Q: The target is a DUF2218 domain-containing protein from Pseudomonadaceae.

Target sequence: MTIDLARAVHIVEKAFLPLHGEVREDPSDASFSFAVTDGSQVLASVAHVARSQYSHAGHLAALIERTRLELAHDGHLLEPWSMPG

Starting nanobody, numbered sequentially along its chain: QVQLQESGGGLVQAGGSLRLSCTTSGFTSDNHAISWFRQAPGEEREFVGAILNGFGLTDYADSVKGRFTISRDNAKNTFYLQMNSLKTEDTAVYYCAAKIITNEVYNIRRDMDYWGQGTQVTVSS

A: All structures and binding effects here are computed, not measured.

Q: What is the expected effect of aspartate in place of Asn31, in the binder's CDR1?

A: Binding is expected to stay about the same, so the starting design remains the template. The side chain shifts from target Ala47 to His48, and its added charge brings no evident advantage.

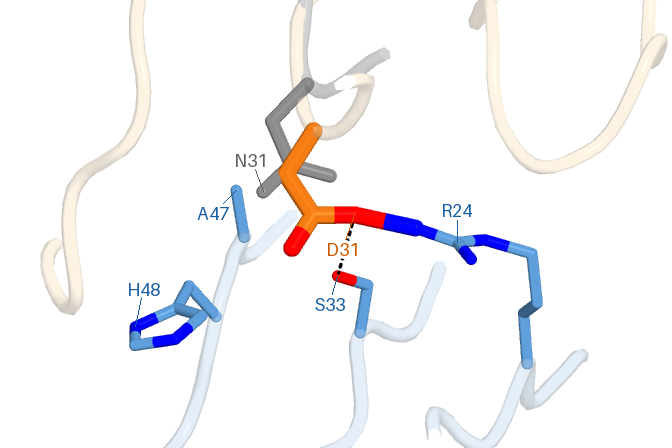
Aspartate (orange) in place of Asn31 (gray), with target Arg24, Ser33, Ala47 and His48 in blue. Each close-up shows one of several predicted models, with close polar atoms joined by dashes; the discussion ignores those that don't recur across predictions.

Q: Would methionine in place of Val105, in CDR3, strengthen the grip?

A: No, the predicted grip weakens. Valine nestles between strand residue Val46 and helix residues Thr67 and Glu70 of the target. Methionine keeps only Glu70 and picks up Ala44, suggesting that a long side chain fits this spot poorly.

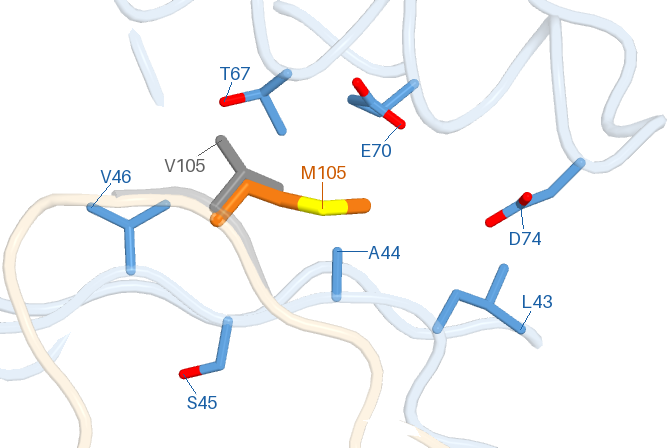
Methionine in place of Val105, with target Ala44, Val46, Thr67 and Glu70.

Q: Is phenylalanine in place of His32, in CDR1, an improvement or a regression?

A: A predicted improvement, and this variant becomes the template. Neither residue steadily touches the target, but binder Thr58 gains a backbone hydrogen bond with target Val42. The benefit may be indirect, through loop shape.

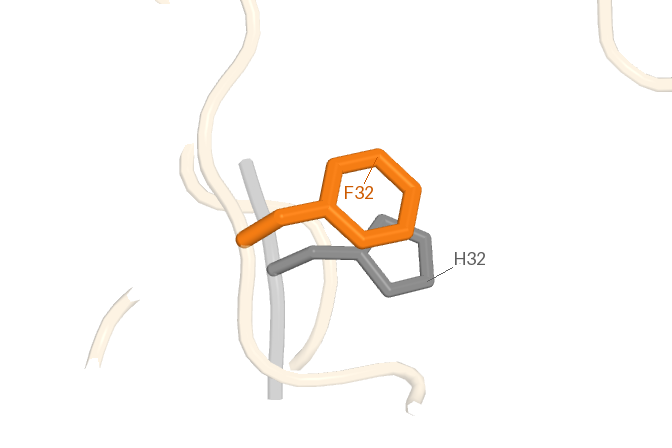
Phenylalanine in place of Asn31's neighbor His32, with no target residue close enough to show.

Q: Is tyrosine in place of Ile108, in CDR3, an upgrade?

A: No, it is a predicted downgrade. Both side chains rest against target Val42 and Leu43, so the contacts do not explain the loss.

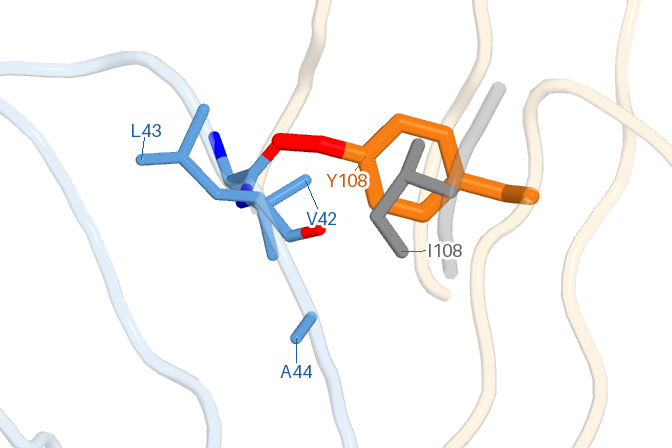
Tyrosine in place of Ile108, with target Val42, Leu43 and Ala44.

Q: What happens to affinity with isoleucine in place of Val105?

A: Computed affinity falls. Isoleucine meets target Val46, Arg66, Thr67 and Glu70, as valine does in this template, but binder Thr58 loses its backbone bond with target Val42. Together with methionine, this suggests little room for anything larger than valine.

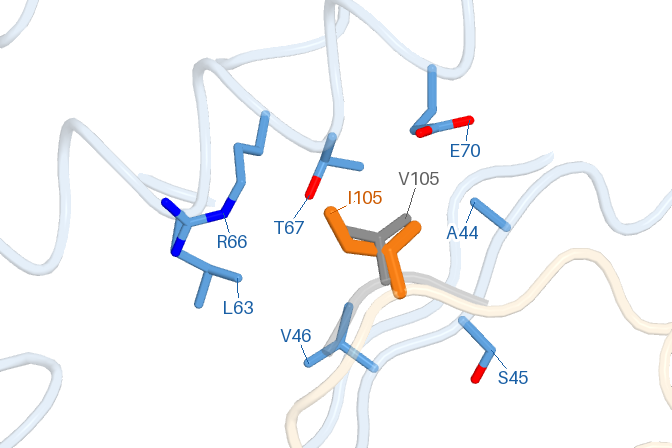
Isoleucine in place of Val105, with target Val46, Arg66, Thr67 and Glu70.

Q: Is the variant with leucine in place of Phe55, in CDR2, worse at binding?

A: No, it is predicted to be better, and becomes the template. Leucine keeps target Val23, Arg24, Phe34 and Ala35 while giving up Glu22 and Ser33. Binder Asp59 gains a hydrogen bond to the backbone of target Val42, and binder Arg109 meets target Gln41. Binder Thr58, Val105 and Arg110 lose their respective links to target Val42, Arg66 and Glu70. A smaller hydrophobic group may let the binder settle differently against the strands.

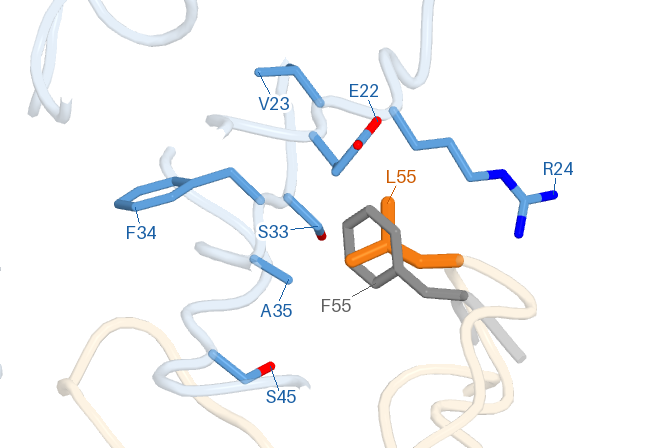
Leucine in place of Phe55, with target Glu22 to Arg24 and Ser33 to Ala35.

Q: What should arginine in place of Asn53, in CDR2, do to binding?

A: It is expected to diminish binding greatly. Neither residue holds a target contact. Among other shifts, binder Leu52 leaves target Ser45, and binder Asn103 loses a hydrogen bond to target Gln53. Asparagine may support the shape of CDR2.

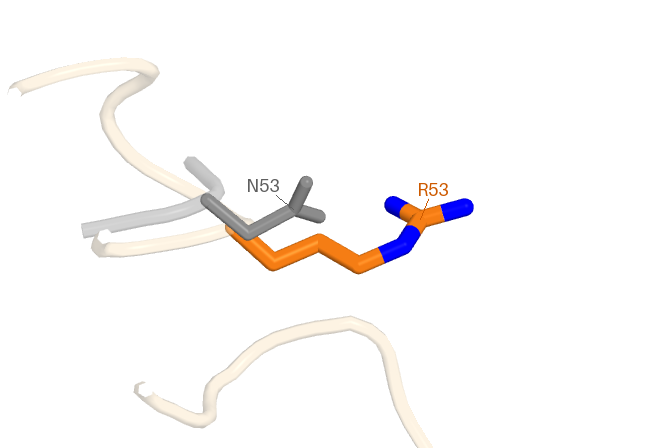
Arginine in place of Asn53, with no target residue near enough to draw.

Q: Would glycine in place of Asn103, in CDR3, tighten the hold?

A: No, the modelled hold is far weaker. The backbone bond with target Ala47 survives, but the hydrogen bond and packing with target Gln53 disappear. Glycine has no side chain to supply them and may also loosen the loop.

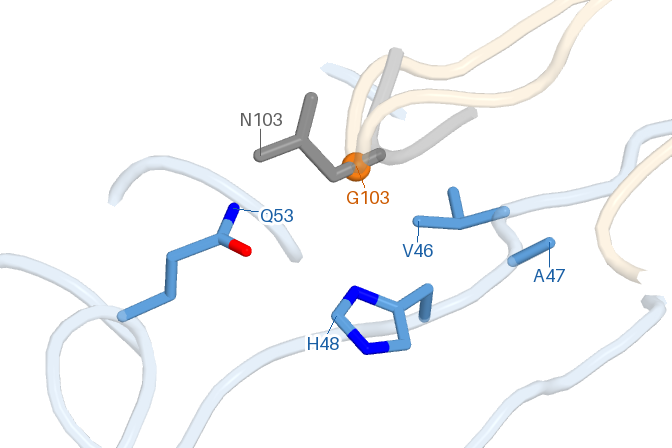
Glycine in place of Asn103, with target Ala47, His48 and Gln53.

Q: Does tyrosine in place of Thr102, in CDR3, improve on the template or set it back?

A: It is a large predicted setback. Threonine pairs its backbone with that of target Ala47. The variant cannot be placed reliably on the target, so it is only a guess that the bulky ring disrupts this pairing.

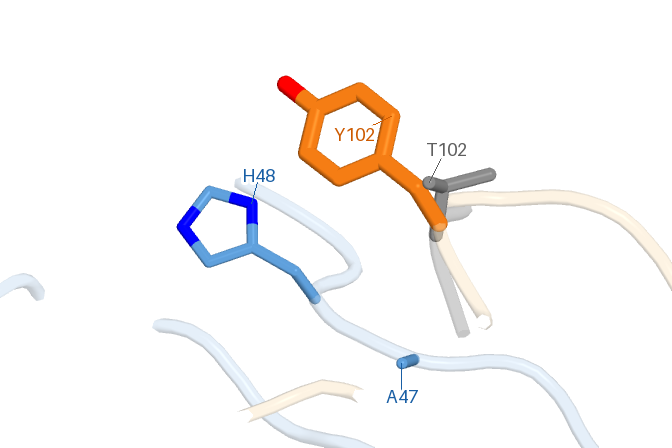
Tyrosine in place of Thr102, with target Ala47 and His48.

Q: Is arginine in place of Leu55 an upgrade?

A: No, it is a steep predicted downgrade. Leucine lies against target Val23, Arg24, Phe34 and Ala35, whereas the variant's binding position is uncertain. A positive charge plausibly suits neither the hydrophobic patch nor target Arg24.

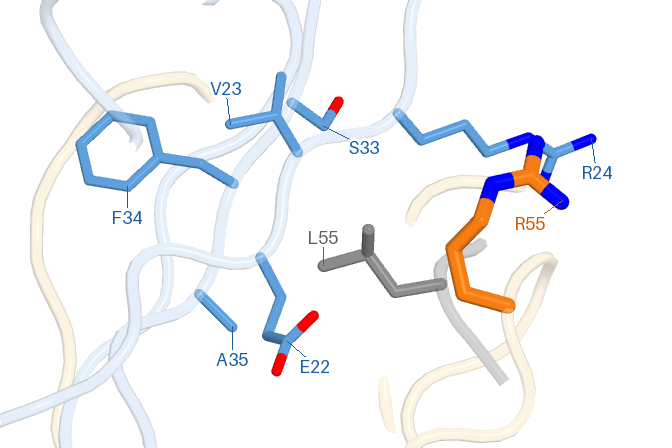
Arginine in place of Leu55, laid onto the earlier design's pose, with target Val23, Arg24, Phe34 and Ala35.

Q: How does affinity respond to methionine in place of Asn53?

A: Predicted affinity drops sharply. Again neither residue steadily engages the target. Despite some new contacts, binder Leu52 and Ile101 leave target Ser45, and binder Leu55 leaves target Arg24. Long side chains fare badly here whether charged or neutral, which fits a structural role for asparagine.

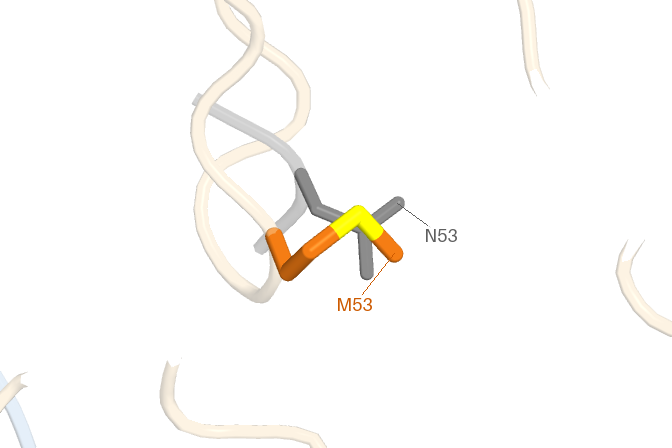
Methionine in place of Asn53, with no target residue close enough to show.

Q: Is threonine in place of Asn103 worse for binding?

A: Yes, it is predicted to be much worse. Threonine retains the backbone bond with target Ala47 and touches Val49, but loses Gln53. Glycine loses the same partner, so the reach of asparagine's amide probably matters.

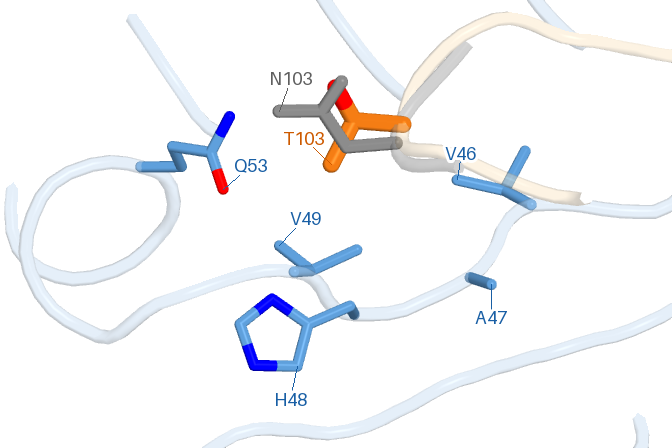
Threonine in place of Asn103, with target Ala47, Val49 and Gln53.

Q: What effect is expected from valine in place of Leu52, in CDR2?

A: Binding is expected to diminish greatly. Leucine presses against target Val42 and Ser45, while valine only grazes them. One carbon shorter, it seems unable to fill the gap.

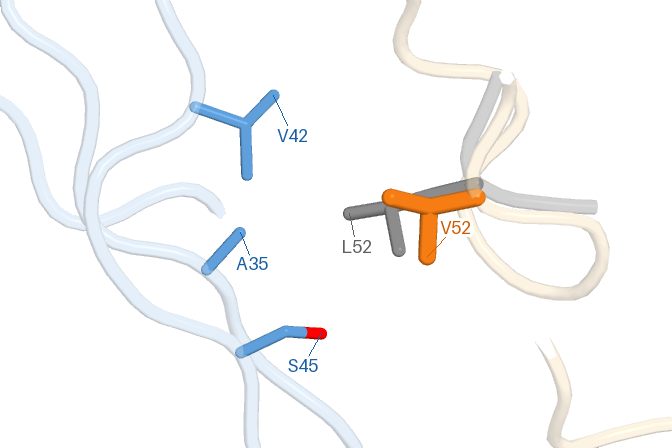
Valine in place of Leu52, with target Ala35, Val42 and Ser45.

Q: Would valine in place of Tyr106, in CDR3, strengthen the grip?

A: No, predicted binding stays roughly where it is, and the template keeps tyrosine. Both residues bond backbone to backbone with target Ser45, which apparently needs no aromatic ring.

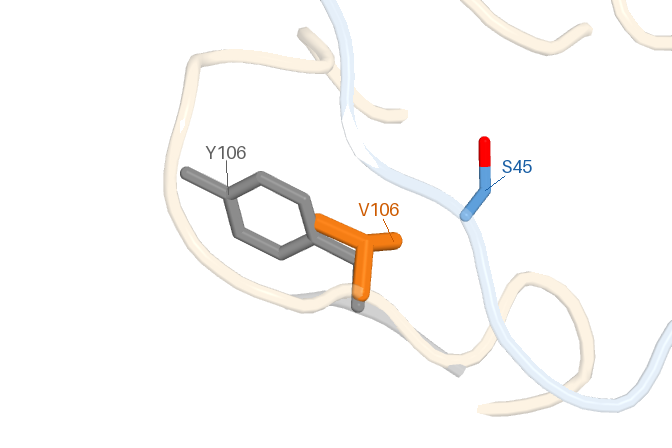
Valine in place of Tyr106, with target Ser45.

Q: Is lysine in place of Gly54, in CDR2, an improvement or a regression?

A: A large predicted regression. Lysine keeps glycine's backbone hydrogen bond to target Arg24 and adds a salt bridge with target Asp26, so the contacts do not account for it. The loop may need a backbone geometry that glycine adopts more easily.

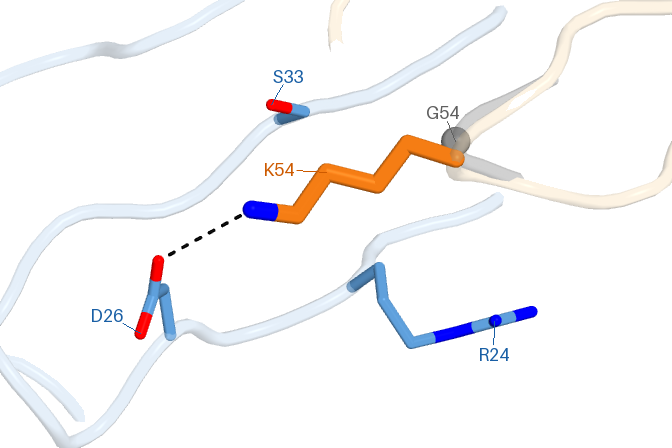
Lysine in place of Gly54, with target Arg24, Asp26 and Ser33.

Q: Is serine in place of Asn107, in CDR3, an upgrade?

A: No, it is predicted to be a sideways move, and is not kept. Asparagine hydrogen-bonds to target Asp74, while the shorter serine finds no lasting partner. That bond appears to contribute little.

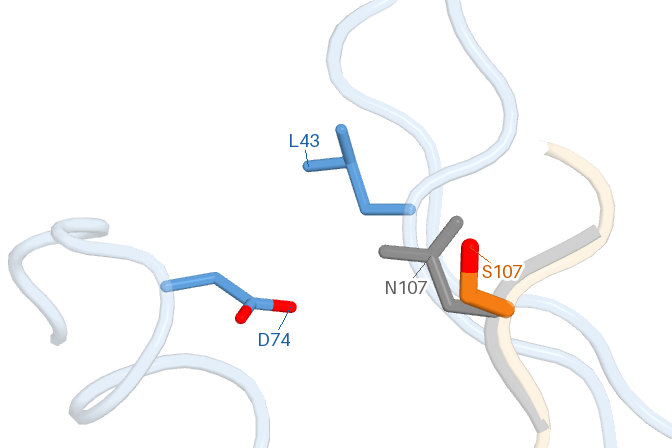
Serine in place of Asn107, with target Leu43 and Asp74.

Q: What happens to affinity with arginine in place of Glu104, in CDR3?

A: Computed affinity rises, and this variant becomes the template. Both residues merely brush target Ser45 and Val46, so direct contacts offer no explanation. Reversing the charge might suit a site that includes the target's acidic Glu70 and Asp74.

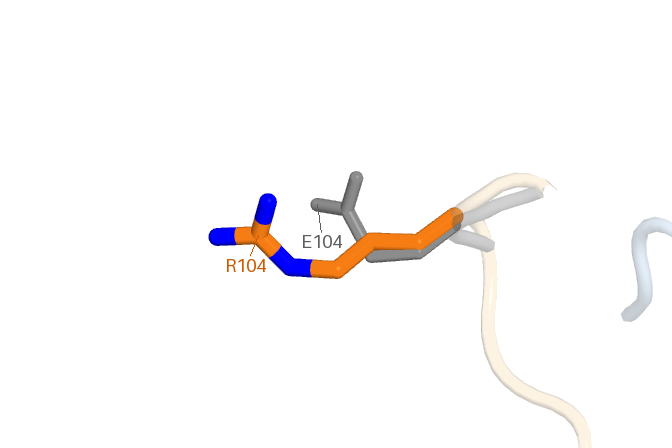
Arginine in place of Glu104, with no target residue near enough to draw.

Q: Which design is best overall?

A: The one carrying Phe32, Leu55 and Arg104. It is predicted to bind far better than the start, with a confidently modelled interface.

Final sequence: QVQLQESGGGLVQAGGSLRLSCTTSGFTSDNFAISWFRQAPGEEREFVGAILNGLGLTDYADSVKGRFTISRDNAKNTFYLQMNSLKTEDTAVYYCAAKIITNRVYNIRRDMDYWGQGTQVTVSS

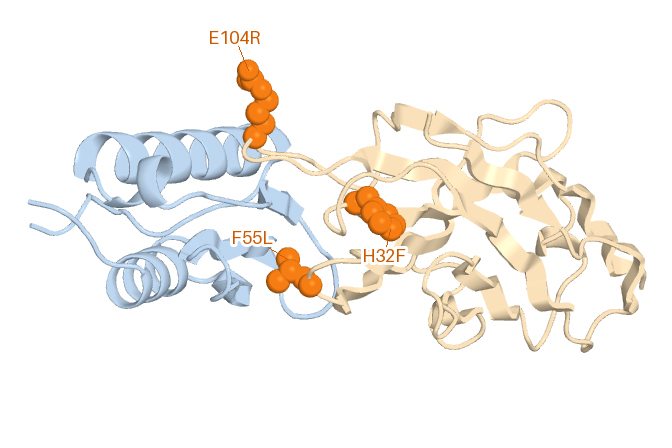
The final complex, with the target pale blue, the binder pale orange and side chains that differ from the start as orange spheres.

Q: What does this target want from a binder?

A: The predictions favor a CDR3 that pairs with the target's strand at Ser45 and Ala47, through the backbones of binder Thr102, Asn103 and Tyr106. That loop does best with asparagine at 103 to reach target Gln53, compact valine at 105 between strand and helix, isoleucine over tyrosine at 108, and arginine over glutamate at 104.

In CDR2, they favor mid-sized hydrophobic side chains: leucine at 52 to reach target Ser45, and at 55 against target Arg24, Phe34 and Ala35. Binder Asn53 and Gly54, along with Phe32 in CDR1, may help by shaping the loops.

They disfavor long side chains at binder positions 53 and 54, arginine at 55, tyrosine at 102, shorter residues at 52 or 103, and larger ones at 105. Positions 31, 106 and 107 tolerate the changes tried, without a predicted gain.